Q: The target is the DUF3253 domain-containing protein from Acidisoma: MDELNGQVEATETAADAGAEKKLNSYEAAILLMVAKTEGGKSITPADVAMSLSENWRPVLHHVRAAARRLAEQGLIEILRHGKPVEPAAMKGVIRLRLKQSS

The starting nanobody, numbered sequentially along its chain, is: QVQLQESGGGLVQAGGSLRLSCAASGSISSIYEMGWYRQAPGKEREQVAGISVLNRTHYADSVKGRFTISRDNDTVYLQMNSLKPEDTAVYYCAATVVRLTRGVTLVTYWGQGTQVTVSS

The predicted pose of the binder on its target:
């Protein structure tokens, strides 16, 4: 995928006003992975952490924090037992997926 | 909005070593991966090595054991040892960025390229 593939990417100016957010690397990794996951399927924080580091367990809390921030922004859903939960209530085993439109 | 500046290419005898450097600047906070690609005349550009923001690395089979990618903040290095004439190519630094506009997309930024020539 090239710089111009898919979409003409936004400049730092307001090319798509109100849509652009600055992402850190953990947030970017989550969004990439959930966006590549088809059919409304979900992934785990461990899946994201493993994509970033061979020694992924220490990274896991950073991924979970990033997932919380993305969910608070309405970009992803955090799931427990297959059901969306509020970001503030995320505990234990969770899964992540891209927020469905409608 | 990411600029990449490569350096360190040149002419070297077979068996020799070179170290390439790539400094990233601009909107670098969203970089997902950095890496090196190469393109020899008449061939397609191929990925040589990549490194994630947390130093997960990967290499093309043709360079494993000879090349090492590393990262120091926004600068990425490629140490190339035991160079062979078939390593002769233009080497490009690349940075992959995730954009959130009308969906999640990957954008790859490229450096200008640096020539590596390995003579026999």
């Amino acid at each position: 995928m090239d710089e111009l593939n898919g979409q003409v990417e936004a400049t730092e100016t307001a090319a798509d006003a109100g849509a652009e957010k600055k992402l850190n690397s953990y947030e970017a990794a989550i969004l990439l992975m959930v966006a590549k996951t088809e059919g409304g399927k979900s992934i785990t924080p461990a899946d994201v952490a493993m994509s970033l580091s061979e020694n992924w367990r220490p990274v896991l809390h950073h991924v979970r924090a990033a997932a919380r921030r993305l969910a608070e922004q309405g970009l992803i859903e955090i799931l427990r037992h297959g059901k969306p939960v509020e970001p503030a209530a995320m505990k234990g085993v969770i899964r992540l997926r891209l927020k469905q439109s409608s | 909005q990411v600029q990449l500046q490569e350096s360190g290419g040149g002419l070297v005898q077979a068996g020799g070593s070179l170290r390439l450097s790539c400094a990233a600047s601009g909107s670098i906070s969203s970089i997902y991966e950095m890496g090196w690609y190469r393109q020899a005349p008449g061939k397609e550009r191929e990925q040589v090595a990549g490194i994630s923001v947390l130093n997960r690395t990967h290499y093309a089979d043709s360079v494993k054991g000879r090349f090492t990618i590393s990262r120091d903040n926004d600068t990425v290095y490629l140490q190339m040892n035991s160079l062979k004439p078939e390593d002769t190519a233009v080497y490009y630094c690349a940075a992959t960025v995730v954009r959130l506009t009308r969906g999640v997309t990957l954008v790859t930024y490229w450096g200008q390229g640096t020539q590596v020539t390995v003579s026999s």

A: All structures here, and all verdicts on binding, are computed rather than measured.

Q: Is binding gained or reduced with Arg56 to Glu in CDR2 plus Arg99 to Asp in CDR3?

A: Reduced, the predictions say. The binder's Arg56 hydrogen-bonds to the backbone of target Met50 and lies along Ser51 through Glu54, while its Arg99 has no steady partner. The variant cannot be placed reliably. A negative charge near target Glu54 may be unwelcome, but either mutation could be responsible.

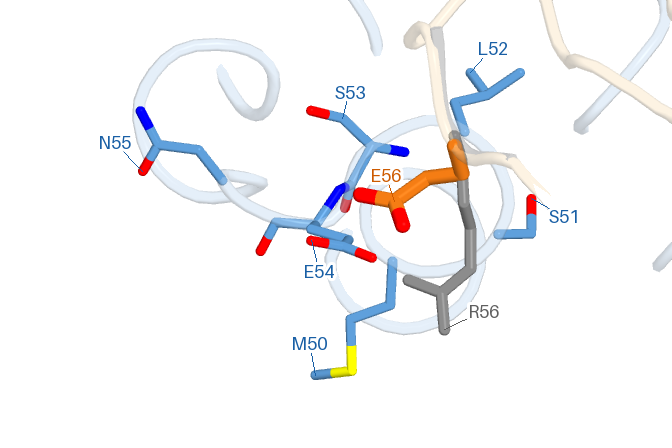
Arg56 to Glu overlaid on the parent's pose near target Met50 through Asn55, with the old side chain gray, the new one orange and target residues blue. The close-ups each come from a single predicted structure, whose polar contacts are dashed; only those that persist from model to model count as bonds in the text.

Q: How would Arg56 to Lys alone change the interaction?

A: It likely wouldn't change it. The pose shifts, but lysine, also long and positive, keeps the hydrogen bond to target Met50 and touches Leu52, Ser53 and Glu54. The parent sequence keeps arginine.

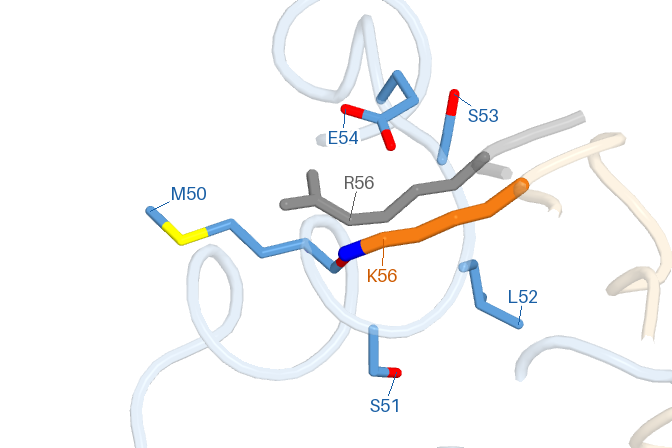
Arg56 to Lys beside target Met50 through Glu54.

Q: Is Leu100 to Phe, in CDR3, an improvement or a regression?

A: A predicted regression. Leucine nestles against target Leu23 and Leu75, whereas phenylalanine yields no dependable pose. Both are hydrophobic, so the ring's size or shape may be the problem.

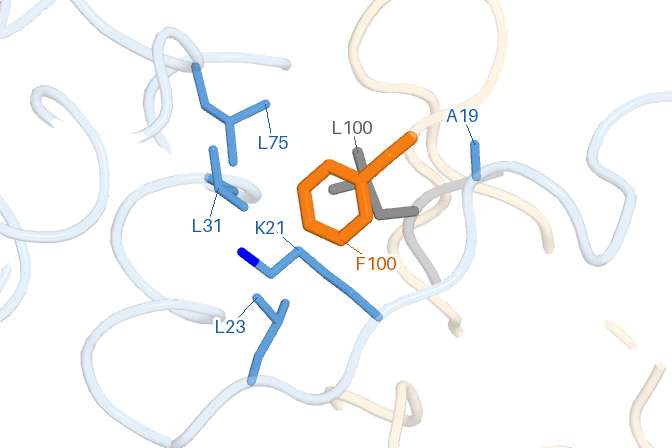
Leu100 to Phe near target Lys21, Leu23, Leu31 and Leu75.

Q: Good or bad for binding: Arg56 to Gln with Gly103 to Asp?

A: Bad, as modelled, and the binding position becomes uncertain. Glutamine removes the positive charge near target Glu54. The binder's Gly103 has no lasting contact, but replacing it could restrict CDR3's backbone, so the cause stays open.

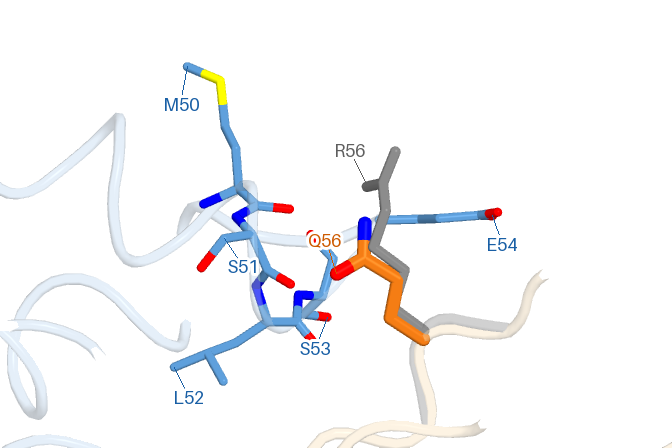
Arg56 to Gln overlaid on the parent's pose near target Met50 through Glu54.

Q: Compared with the parent sequence, does Val53 to Phe in CDR2 improve binding?

A: Yes, predicted binding improves. Valine touches only target Ser25; in a shifted pose, phenylalanine also reaches Tyr26 and Leu52. The ring probably covers hydrophobic surface that valine is too short to reach. Phe53 joins the parent sequence.

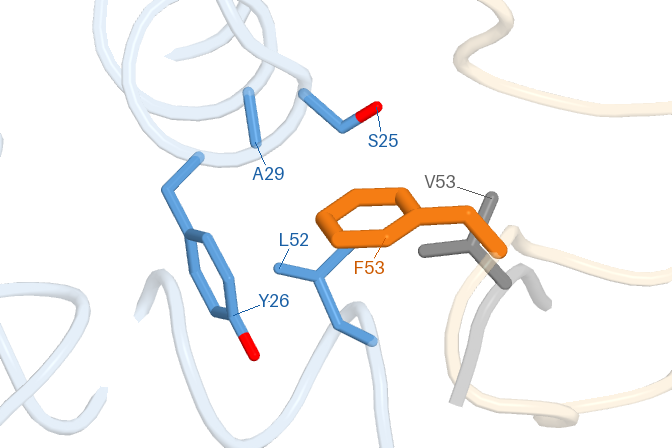
Val53 to Phe among target Ser25, Tyr26, Ala29 and Leu52.

Q: Would Ser52 to Gly with Arg56 to Asn count as affinity-maturing?

A: No, it is expected to erode affinity, and no trustworthy pose emerges. The binder's Ser52 hydrogen-bonds to the backbone of target Leu52, and its Arg56 to that of Met50. Glycine has no hydroxyl and asparagine is short, so either bond could suffer.

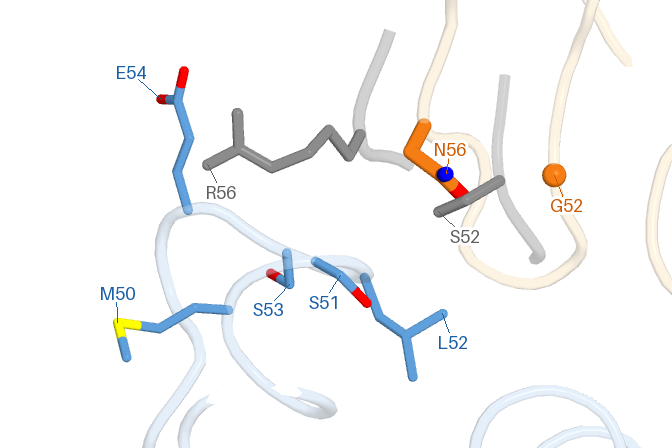
Ser52 to Gly and Arg56 to Asn near target Met50 through Glu54.

Q: Is binding gained or reduced with Val104 to His, in CDR3?

A: Reduced, by prediction. Valine rests against Leu31, Leu32 and Ala35 on a target helix, while the histidine variant has no clear placement. A bulkier, polar ring seems ill suited to this greasy patch.

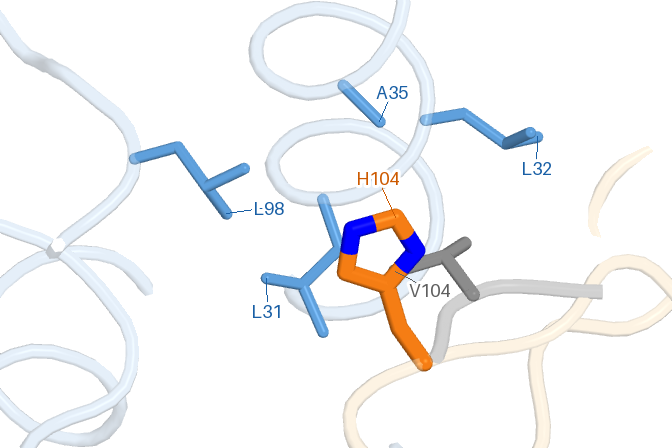
Val104 to His near target Leu31, Leu32, Ala35 and Leu98.

Q: How would Ser30 to Ala in CDR1, with Phe53 to Tyr, change the interaction?

A: It would be expected to weaken it. Binder residue 30 only grazes the target either way. The pose shifts, and Tyr53 meets target Leu32 instead of Ser25, Tyr26 and Leu52. The binder's Ser52 loses its hydrogen bond, though CDR3 gains contacts with target Glu20 and Leu98. Tyrosine's hydroxyl may fit poorly in the original site, but it is not tested alone.

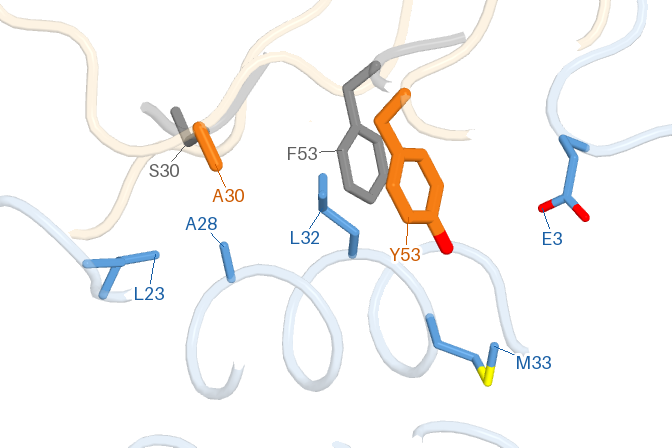
Ser30 to Ala and Phe53 to Tyr, with the old binder overlaid on the new pose, near target Glu3, Leu23, Ala28, Leu32 and Met33.

Q: Is Phe53 to Asn an improvement or a regression?

A: A regression in the predictions, with no credible pose. Small, polar asparagine presumably cannot replace the ring's hydrophobic contact with target Tyr26 and Leu52.

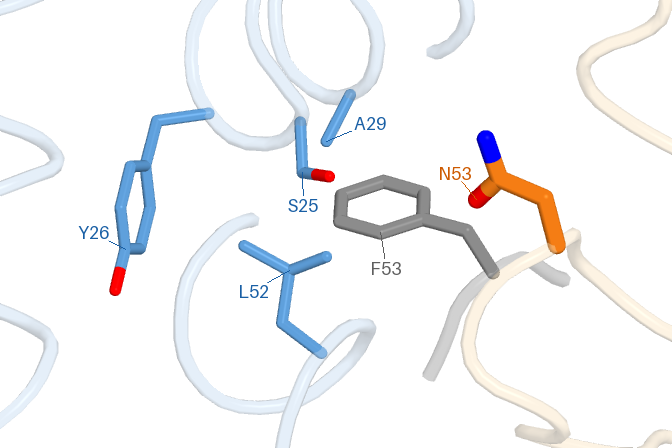
Phe53 to Asn near target Ser25, Tyr26, Ala29 and Leu52.

Q: Good or bad for binding: Tyr32 to Ile in CDR1, with Arg56 to Lys?

A: Good, as computed, and both are carried forward. The binder's Tyr32 touches target Ala29 and Leu32; after a shift in pose, isoleucine sits against Ala28. Lys56 keeps the bond to target Met50, and the binder's Ser30 gains one to the backbone of target Leu23. Lysine alone is neutral in an earlier parent, which hints that the compact isoleucine helps, without proving it.

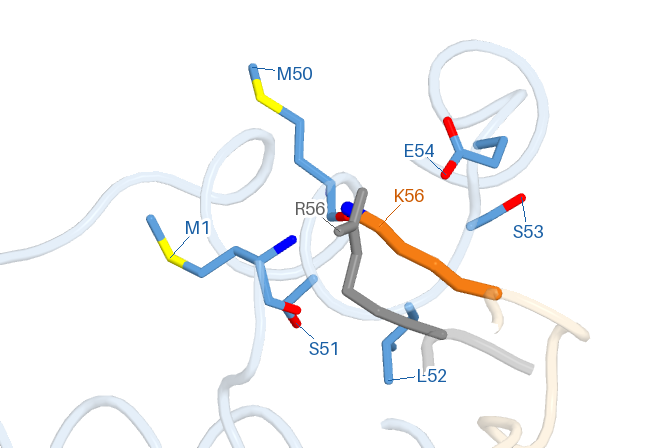
Arg56 to Lys near target Met1 and Met50 through Glu54.

Q: Compared with the parent sequence, does Ser52 to Thr improve binding?

A: Yes, modelled binding improves, so Thr52 stays. Like serine, it touches target Leu52 and hydrogen-bonds to its backbone, while the binder's Ser30 loses its new bond. The contacts don't explain the gain, though the extra methyl may steady the hydroxyl.

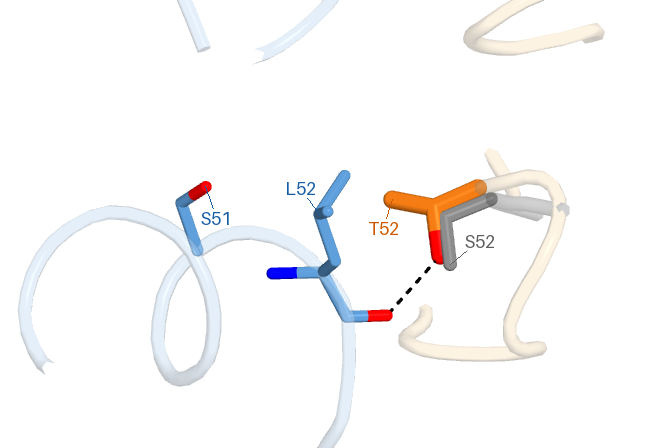
Ser52 to Thr beside target Ser51 and Leu52.

Q: Would Asn55 to Gly, in CDR2, be affinity-maturing?

A: No, predicted affinity stays flat. Either residue merely brushes target Leu52, so this side chain seems to contribute little. The parent sequence keeps asparagine.

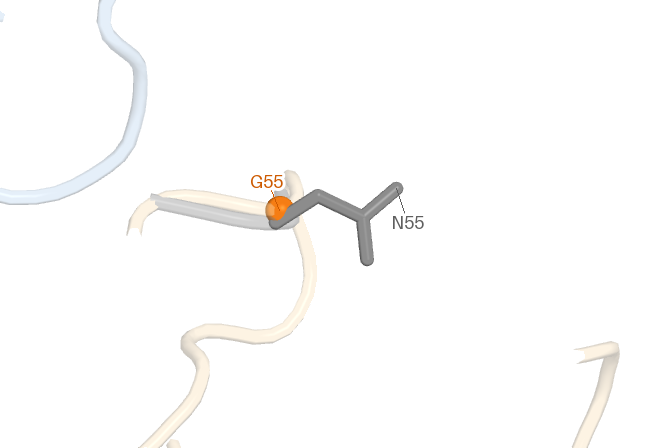
Asn55 to Gly, with no target residue close enough to be drawn.

Q: Is binding gained or reduced with Lys56 to Val plus Arg99 to Lys?

A: Greatly reduced, the modelling suggests. Val56 loses the bond to target Met50 and the contacts with Ser53 and Glu54, hardly reaching Leu52. The pose moves, and the binder's Thr52 lets go of target Leu52 too. Binder residue 99 has no steady contact before or after, so the short, uncharged valine is the likelier cause, though this step doesn't isolate it.

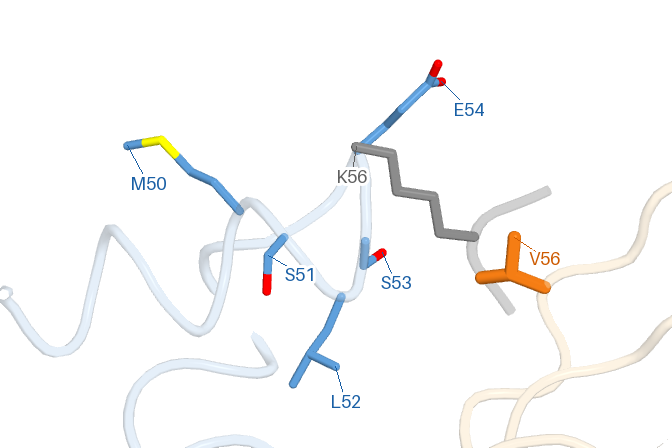
Lys56 to Val near target Met50 through Glu54.

Q: How would Ile32 to Tyr with Leu100 to Met change the interaction?

A: It is predicted to weaken it greatly. In a shifted pose, the binder's Tyr32 keeps isoleucine's contacts with target Ala29 and Leu32 but trades Ala28 for Leu52. Met100 keeps target Leu75 but trades Lys21 and Leu23 for Leu31. Both sites may prefer compact, branched side chains, but their shares of the loss are unknown.

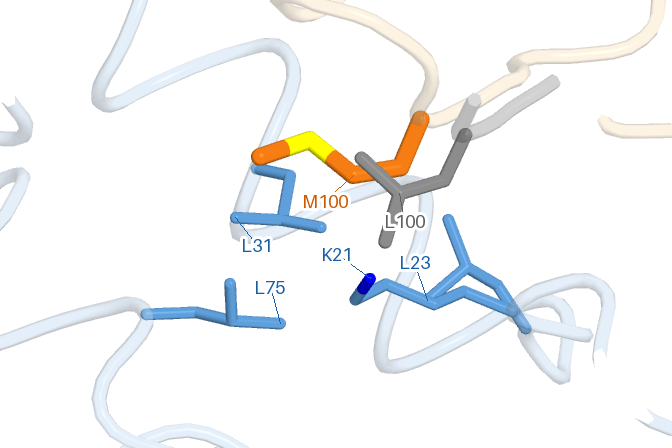
Leu100 to Met, with the old binder overlaid on the new pose, near target Lys21, Leu23, Leu31 and Leu75.

Q: Is Val97 to Thr with Leu100 to Val, both in CDR3, an improvement or a regression?

A: A computed improvement, and both enter the parent sequence. Thr97 skims target Ala28, where valine has no steady contact. Val100 gives up target Leu23, keeps Lys21 and Leu75, and adds a backbone-to-backbone hydrogen bond with Lys21. The binder's Val98 gains target Leu31 and Leu32, and its Arg99 gains Glu20, while its Leu106 leaves target Leu32. The loop may settle more snugly, though neither mutation can be credited alone.

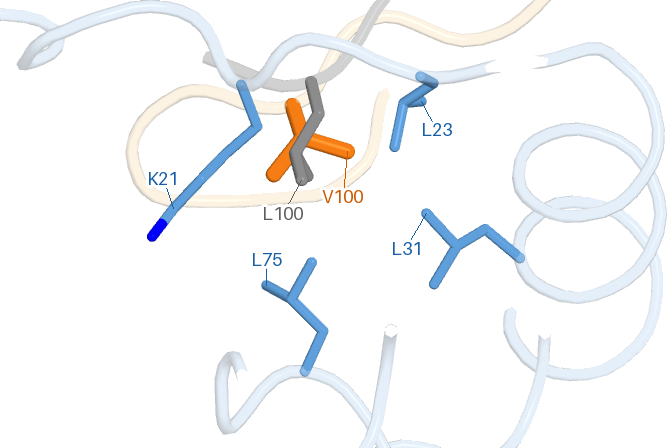
Leu100 to Val near target Lys21, Leu23, Leu31 and Leu75.

Q: Good or bad for binding: Val100 to Thr?

A: Neither, according to the predictions, so valine stays. Threonine has a similar shape, but loses the backbone bond to target Lys21 and only lightly touches Glu20, Leu23 and Leu31. The binder's Arg99 loses target Glu20, while its Leu106 regains target Leu32, which may partly compensate.

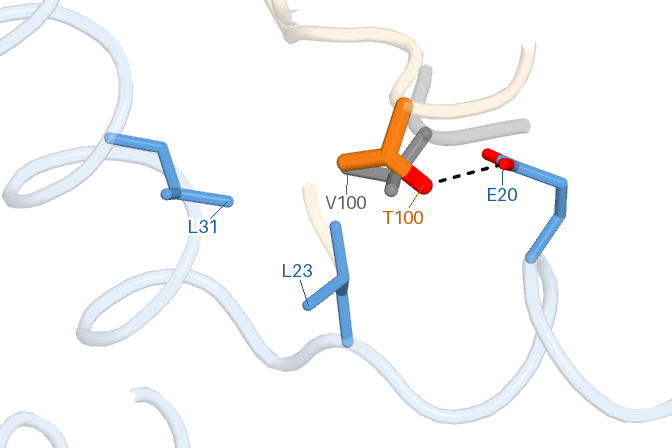
Val100 to Thr, with the old binder overlaid on the new pose, near target Glu20, Leu23 and Leu31.

Q: Which design is best overall?

A: The one carrying Tyr32 to Ile, Ser52 to Thr, Val53 to Phe, Arg56 to Lys, Val97 to Thr and Leu100 to Val. It has a confidently modelled interface and is predicted to bind far better than the starting nanobody.

Its sequence is: QVQLQESGGGLVQAGGSLRLSCAASGSISSIIEMGWYRQAPGKEREQVAGITFLNKTHYADSVKGRFTISRDNDTVYLQMNSLKPEDTAVYYCAATTVRVTRGVTLVTYWGQGTQVTVSS

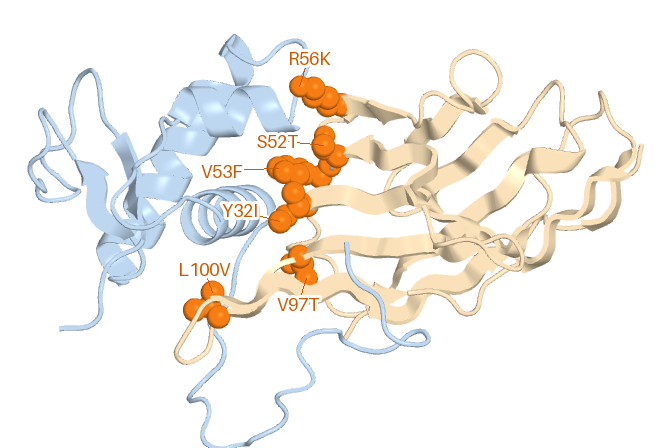
The whole final complex, with the target pale blue, the binder pale orange and side chains that differ from the start as orange spheres.

Q: What does this target want from a binder?

A: The predictions favor a CDR2 that grips the region around target Leu52. That means threonine at binder position 52 to bond with the target's backbone, Phe53 and Leu54 against target Tyr26 and Leu52, and lysine or arginine at 56 to reach the backbone of target Met50.

They also favor compact hydrophobic side chains at binder positions 32, 98 and 104, covering the target helix from Ala28 to Ala35. Near target Lys21 and Leu75, binder position 100 does well with a small, branched residue, valine or threonine.

The predictions argue against asparagine at binder position 53, phenylalanine at 100 and histidine at 104. Losing the positive charge at 56, tyrosine at 53, and tyrosine at 32 with methionine at 100 also look unfavorable, though that evidence comes only from paired mutations.